The target is a DUF86 domain-containing protein from the Microgenomates group.

Target sequence: MAIDKNLIKAKLEELKTAIRKIENMDLTMEMILGDEDIQDLIDRRMQIAIESCIDISTHLSAGLELPRKEYASDVFLLLGENNILSNDIARKMAGAVGLRNILVHEYAEIDYKLAYSDLEAKLKDLKTFGRETIEFLEKH

Starting binder sequence: DDRRRRRRRRRARLRRLLRRQLALAQAYDISEAFERAREIVREESDPHVRRPLIYIIMFLFSATLTDDDFRRLMALQ

Predicted complex (target, then binder):
């Protein structure tokens, strides 16, 4: 099965939109720690962003006929091993997805200081994933 | 039923071990914290707990994880 570039571009727009919505909140850690409605909103928007990245990674892996992986984090690592993503971004994505899966699926109490103390850096990592994806599509 | 109880125990253990890894990251320099976090993974025998702990280390130490650190971590898989 060939890679469907239009599908990936649609998912990249979803990712971009989720990131923009988070950035438009102009959040500080004080705002996040002090407001449960803000917590709910950032959690949902981060979940949408990460799911878009998972969908992209799954489609890329399948379209390139790479081995199936049980954990979404391992799909990102596989893309790094195959030079589709830089190793740095692959590892950062694997970690972010892993933490999100553990905290969201296993129990509700997220340590917001741990999860979002470096929110700007996490958003930059998501943007870099998007850029590396586009660069890969342009070369292949 | 046993499945539900097992899942609940796994969640509680993951939460406790995650809090230990976070505390290590704040109490020690980054290199020492990483090694102690790896020890927590090495001591865990349940792969359904060990694999998520590996991904947590990738999250917590992502800025400083060298290729050698990564290989040593994945060897615990």
């Amino acid at each position: 099965m060939a890679i469907d570039k239009n599908l990936i571009k649609a998912k990249l727009e979803e990712l971009k939109t989720a990131i923009r919505k988070i950035e438009n909140m102009d959040l500080t850690m004080e705002m996040i720690l002090g407001d449960e409605d803000i917590q709910d909103l950032i959690d949902r928007r981060m979940q949408i962003a990460i799911e878009s990245c998972i969908d992209i990674s799954t489609h890329l892996s399948a379209g390139l006929e790479l081995p199936r992986k049980e954990y979404a984090s391992d799909v990102f690592l596989l893309l790094g091993e195959n030079n589709i993503l830089s190793n740095d971004i692959a590892r950062k994505m694997a970690g972010a997805v892993g933490l999100r899966n553990i905290l969201v699926h296993e129990y509700a109490e997220i340590d917001y200081k741990l999860a979002y103390s470096d929110l700007e850096a996490k958003l930059k990592d998501l943007k870099t994933f998007g850029r590396e994806t586009i660069e890969f599509l342009e070369k292949h | 039923d046993d499945r539900r109880r097992r899942r609940r125990r796994r969640r509680a253990r993951l939460r406790r071990l995650l809090r230990r890894q976070l505390a290590l990251a704040q109490a020690y320099d980054i290199s020492e914290a990483f090694e102690r976090a790896r020890e927590i993974v090495r001591e865990e025998s349940d792969p359904h707990v060990r694999r998520p702990l590996i991904y947590i280390i990738m999250f917590l130490f992502s800025a400083t994880l060298t290729d050698d650190d990564f290989r040593r971590l994945m060897a615990l898989q």

Every structure and effect on binding described here comes from computation, not experiment.

Can a design changing the binder's leucine 14 to histidine, leucine 18 to arginine and leucine 22 to phenylalanine out-bind the starting one? No, it is predicted to fall short. The new His14 and Arg18, in helix 1, reach the target's Tyr107, but the binder shifts, its Arg15 loses that tyrosine, and position 22 loses its faint contacts.

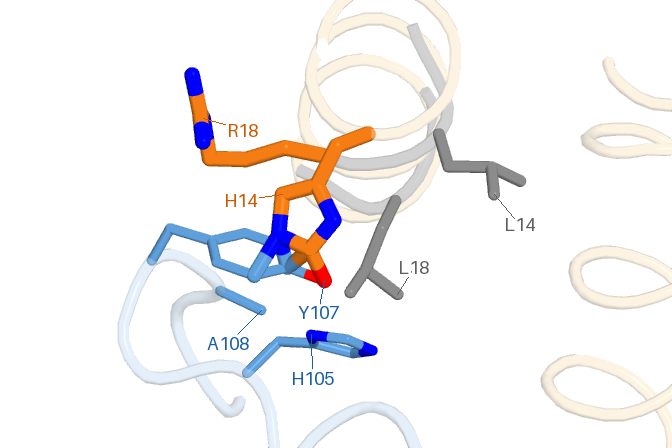
Leucine 14 to histidine and leucine 18 to arginine by the target's His105, Tyr107 and Ala108, with old side chains gray, new ones orange and target residues blue. Only one of the repeated predictions is pictured each time, with dashes for its possible hydrogen bonds; a bond that most other predictions lack is treated as absent in the text.

Is complex formation favoured by arginine 7 to histidine, leucine 18 to methionine, tyrosine 55 to glutamine and aspartate 67 to tryptophan? Disfavoured, in the prediction. The binder shifts and, despite new contacts, loses the salt bridges from its Arg51 and Asp67 to the target's Asp74 and Arg91. In helix 3, Gln55 trades the ring's packing and hydrogen bond for a bond to the target's Asn101.

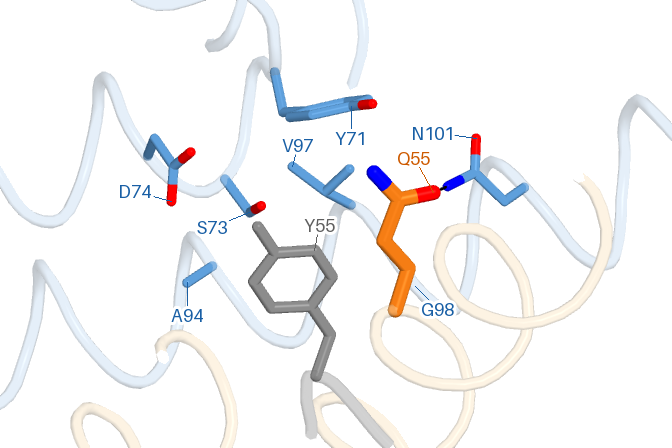
Tyrosine 55 to glutamine near the target's Tyr71, Ser73, Asp74 and Asn101.

What does phenylalanine 59 to tryptophan do to predicted affinity? It raises it, and this becomes the best design so far. The larger ring, in helix 3, keeps the target's Gly95, Leu99, Ala115 and Lys122, adds Met46 and Ala96, and hydrogen-bonds to the Ala115 backbone. It probably fills this largely nonpolar pocket better, while offering an NH that phenylalanine lacks.

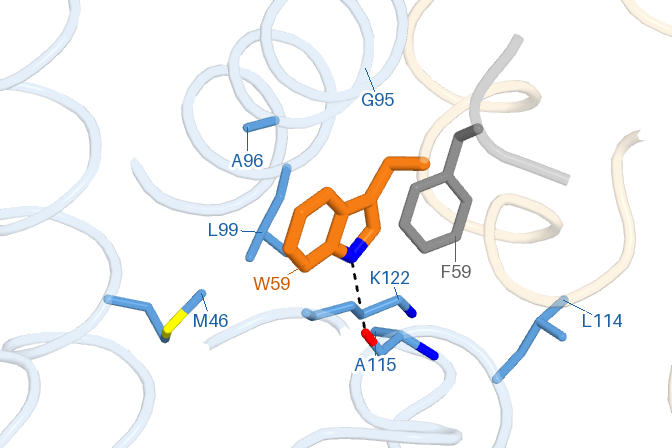
Phenylalanine 59 to tryptophan among the target's Met46, Gly95, Ala96, Leu99 and Ala115.

Can leucine 14 to valine, arginine 15 to leucine, methionine 58 to asparagine and aspartate 67 to glutamate beat the best design so far? No, predicted binding falls far short. The binder's Val14 loses the target's Tyr107, and Glu67, in helix 4, only grazes the target's Arg91 where aspartate formed a salt bridge. Asn58 also puts a polar group against the target's Gly95. Any of these could contribute.

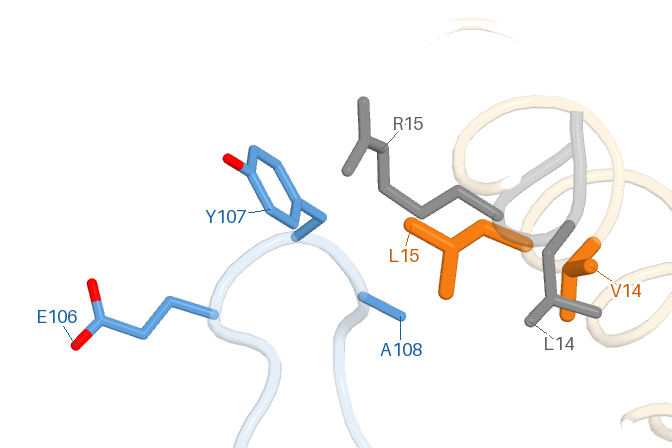
Leucine 14 to valine and arginine 15 to leucine by the target's Glu106, Tyr107 and Ala108.

Is binding favoured or disfavoured by methionine 58 to aspartate alone? Strongly disfavoured, by prediction. This helix 3 residue gains a salt bridge with the target's Arg91 but stops packing on Gly95. The ion pair may not repay the lost nonpolar contact and the cost of drawing a charge out of water.

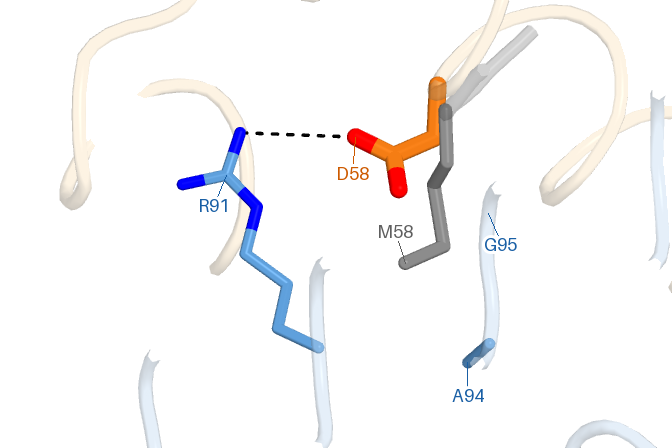
Methionine 58 to aspartate near the target's Arg91, Ala94 and Gly95.

What does glutamine 26 to histidine do to affinity? It leaves the predicted affinity about the same and is not kept. This helix 1 position, previously without a steady partner, hydrogen-bonds to the target's Asp111, while the binder's Tyr55 slips off the target's Ala94.

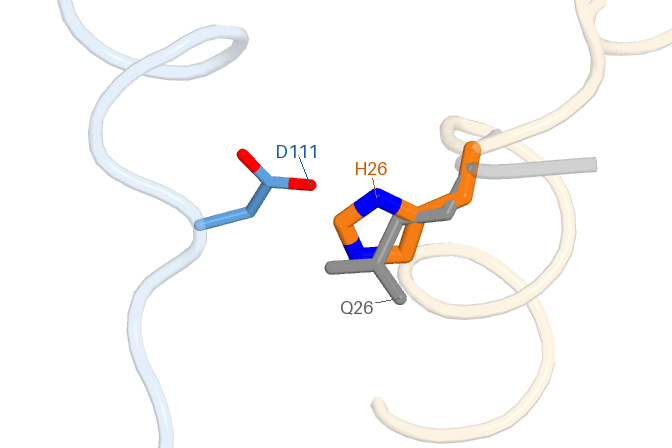
Glutamine 26 to histidine beside the target's Asp111.

Can a design with leucine 24 to alanine, glutamine 26 to histidine, tyrosine 55 to phenylalanine and alanine 63 to glutamine bind more tightly? Yes, by a large predicted margin, and all four are carried forward. The binder's His26 now packs on the target's Lys113 and Leu114 besides bonding to Asp111. Its Gln63, in a loop, adds the target's Ala121 and a hydrogen bond to Asp125. The binder's Phe55 keeps its packing but gives up tyrosine's hydrogen bond, and Ala24 makes no steady contact. No single substitution can take the credit.

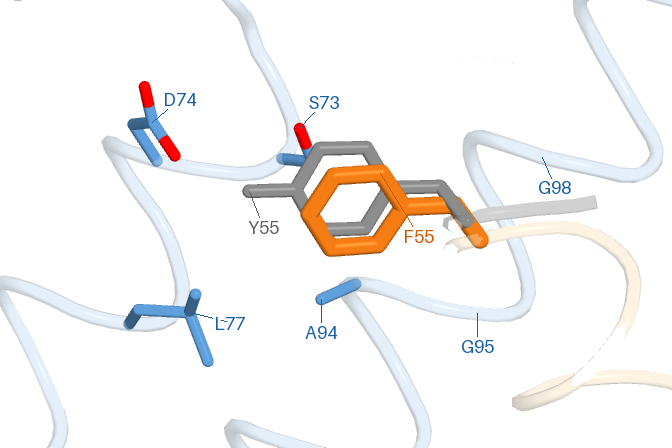
Tyrosine 55 to phenylalanine by the target's Ser73, Asp74, Leu77 and Ala94.

Does arginine 51 to leucine favour the complex or disfavour it? It disfavours it heavily in the model. Leucine, in helix 3, still rests on the target's Tyr71 but cannot replace arginine's hydrogen bond to Ser73 or salt bridge with Asp74. Those polar links appear to anchor the binder, which also loses several helix 1 contacts.

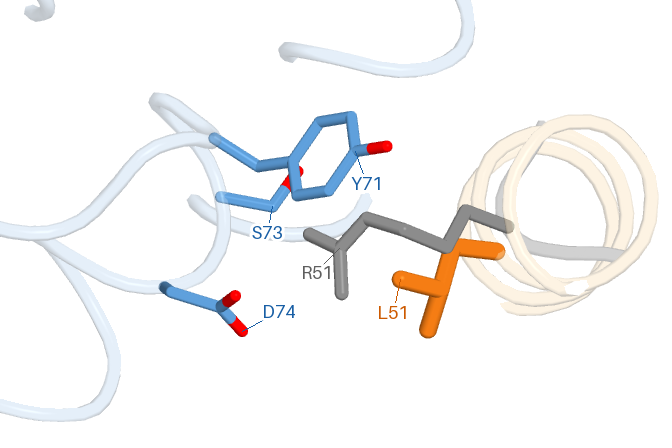
Arginine 51 to leucine near the target's Tyr71, Ser73 and Asp74.

How does affinity respond to leucine 22 to histidine? It is predicted to rise, making this the best design so far. Both side chains pack from helix 1 on the target's Asp111 and Leu114, and a hydrogen bond is lost elsewhere, so the contacts do not explain the gain.

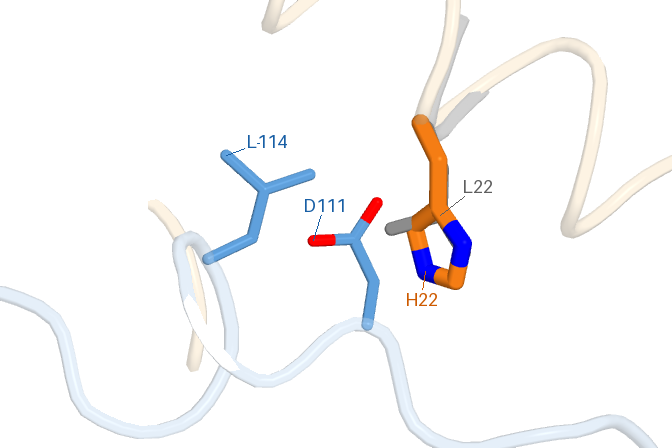
Leucine 22 to histidine against the target's Asp111 and Leu114.

Can arginine 11 to methionine, phenylalanine 55 to tyrosine, leucine 60 to phenylalanine and serine 62 to glutamate improve on that? No, the design is predicted to bind less well. The binder's Met11 and Phe60 add packing, but its Tyr55 regains the bond to the target's Asp74 while losing Leu77 and Ala94. In the loop, Glu62 sits near the target's Asp125, where like charges may repel.

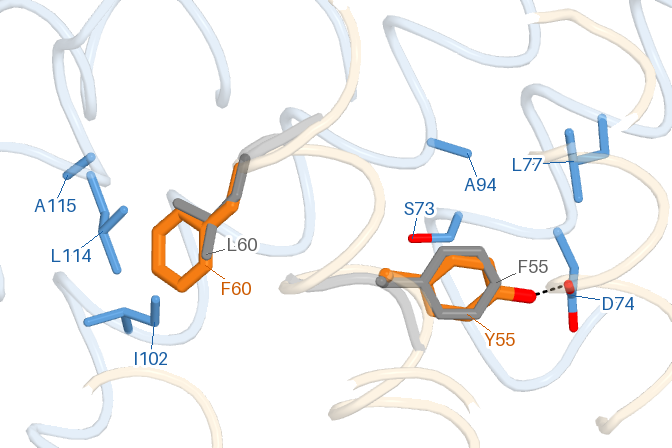
Phenylalanine 55 to tyrosine and leucine 60 to phenylalanine near the target's Asp74, Leu77, Ile102 and Leu114.

Is complex formation favoured by arginine 51 to lysine, tryptophan 59 to glutamine and glutamine 63 to arginine? It is predicted to be strongly disfavoured, and the binder cannot be placed reliably. Losing the large ring from the target's nonpolar pocket is a plausible cause, but two polar anchors change along with it.

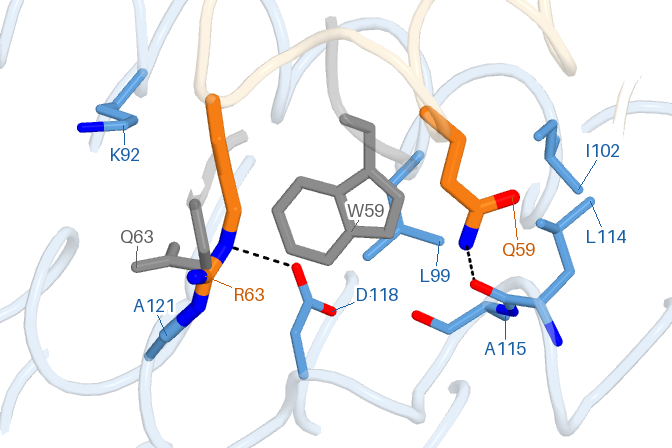
Tryptophan 59 to glutamine and glutamine 63 to arginine, in an uncertain placement near the target's Leu99, Ala115 and Asp118.

What happens to affinity with arginine 11 to serine, leucine 14 to isoleucine, arginine 51 to tyrosine and aspartate 67 to glycine? It drops sharply in the prediction. The binder's Tyr51 hydrogen-bonds to the target's Asp74 but has no positive charge, and its Gly67 abandons the target's Arg91. Losing both salt bridges probably matters, since positions 11 and 14 still touch the target's Tyr107.

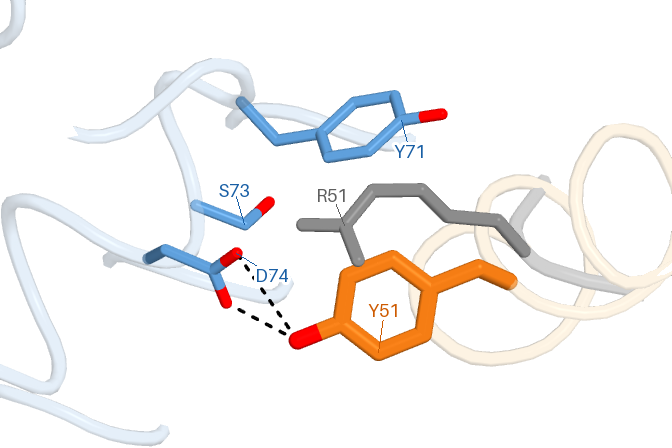
Arginine 51 to tyrosine by the target's Tyr71, Ser73 and Asp74.

Can the leucine 60 to valine variant out-bind the best design so far? No, it roughly ties in predicted binding, so leucine stays. Either side chain packs from helix 3 on the target's Leu114, suggesting that a smaller nonpolar group suffices.

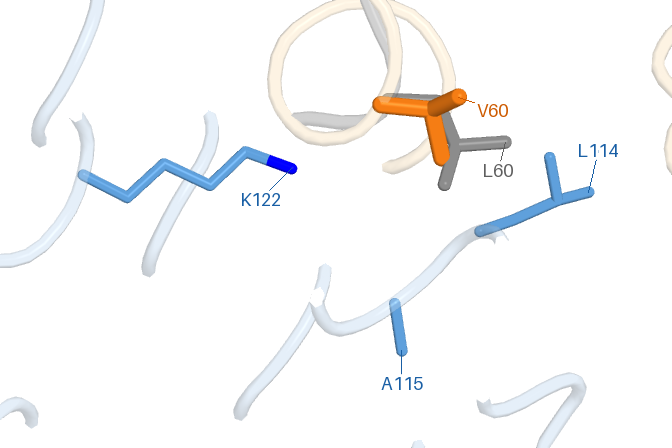
Leucine 60 to valine near the target's Leu114, Ala115 and Lys122.

Is binding favoured or disfavoured by arginine 19 to lysine, arginine 51 to proline and phenylalanine 70 to isoleucine? Greatly disfavoured, as modelled, with no dependable binding arrangement. Proline cannot pair with the target's Asp74 and may distort helix 3. Helix 4 also loses the ring that lay on the target's Leu77 and Arg91, so the cause is uncertain.

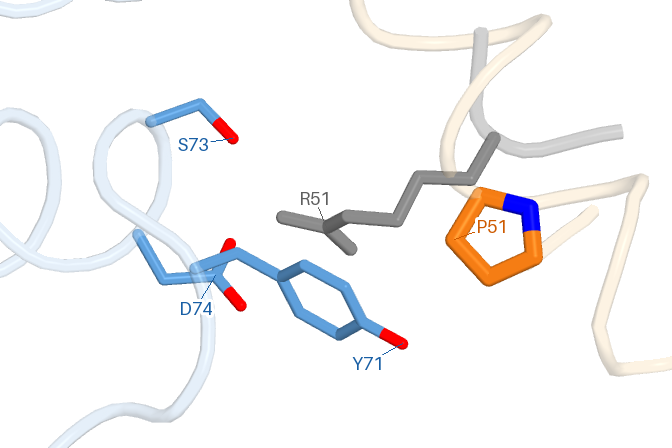
Arginine 51 to proline, overlaid on the earlier design's placement by the target's Tyr71, Ser73 and Asp74.

What do histidine 22 to alanine, alanine 25 to histidine and isoleucine 56 to phenylalanine do to affinity? They raise it in the prediction, and all three are kept. From helix 3, Phe56 spreads over the target's Gly98 and Leu99 as well as Ile102. The binder's Ala22 lets go of the target's Leu114, which position 25 still touches. The binder's Arg11 and Arg15 leave the target's Tyr107 for salt bridges with Glu106. Broader packing and new charge pairs may both help.

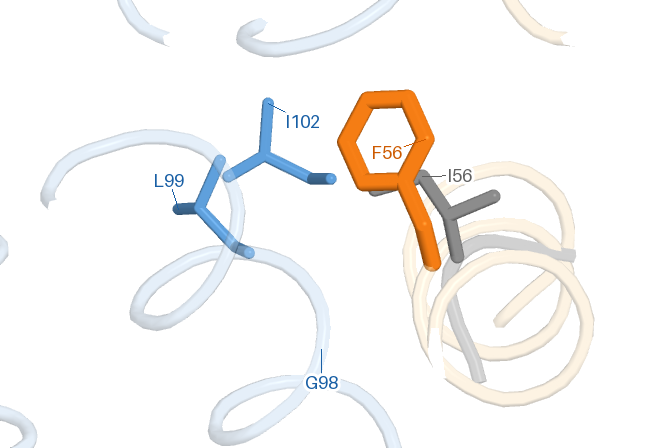
Isoleucine 56 to phenylalanine against the target's Gly98, Leu99 and Ile102.

Can histidine 26 to isoleucine out-bind this design? No, it is predicted to fall short, and histidine stays. Isoleucine loses the hydrogen bond to the target's Asp111 and the packing on Lys113 and Leu114. Introducing histidine alone was neutral earlier, so its value may depend on the surrounding substitutions.

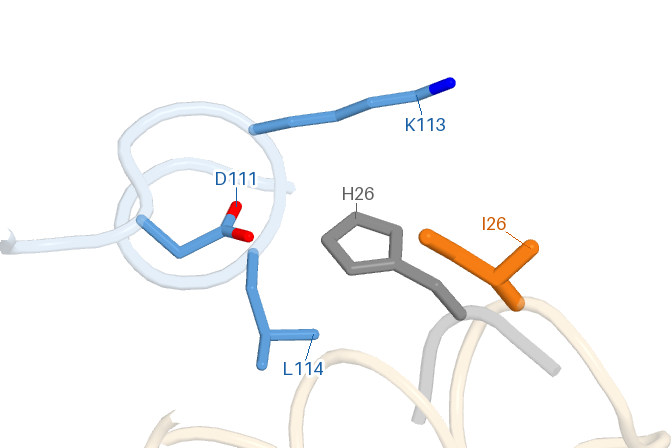
Histidine 26 to isoleucine near the target's Asp111, Lys113 and Leu114.

The best design overall is the one that introduced Ala22, His25 and Phe56, retaining Ala24, His26, Phe55, Trp59 and Gln63. It is predicted to bind far better than the start, with a confidently modelled interface.

Final binder sequence: DDRRRRRRRRRARLRRLLRRQAAAHHAYDISEAFERAREIVREESDPHVRRPLIFFIMWLFSQTLTDDDFRRLMALQ

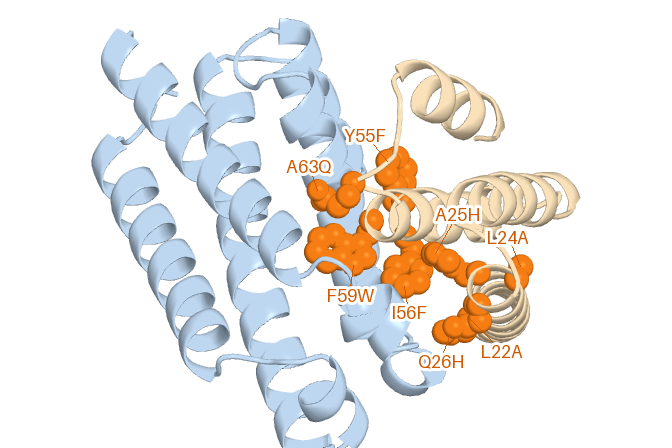
The final complex, with the target pale blue, the binder pale orange and side chains that differ from the start as orange spheres.

What does this target want from a binder? The predictions favour a nonpolar, aromatic face on helix 3: tryptophan at 59 in the pocket by the target's Met46, Leu99 and Ala115, methionine at 58, and leucine or valine at 60. Around it, they favour arginine at 51 for the target's Ser73 and Asp74, and histidine at 26 for its Asp111.

Phenylalanines at 55 and 56, glutamine at 63 and aspartate at 67 also suit the modelled interface, as do the helix 1 arginines facing the target's Glu106 and Glu109, though none was tested alone. The predictions argue against removing the charge at 51, placing aspartate at 58 and, less certainly, placing an acid at 62. An added salt bridge or hydrogen bond does not by itself guarantee better predicted binding.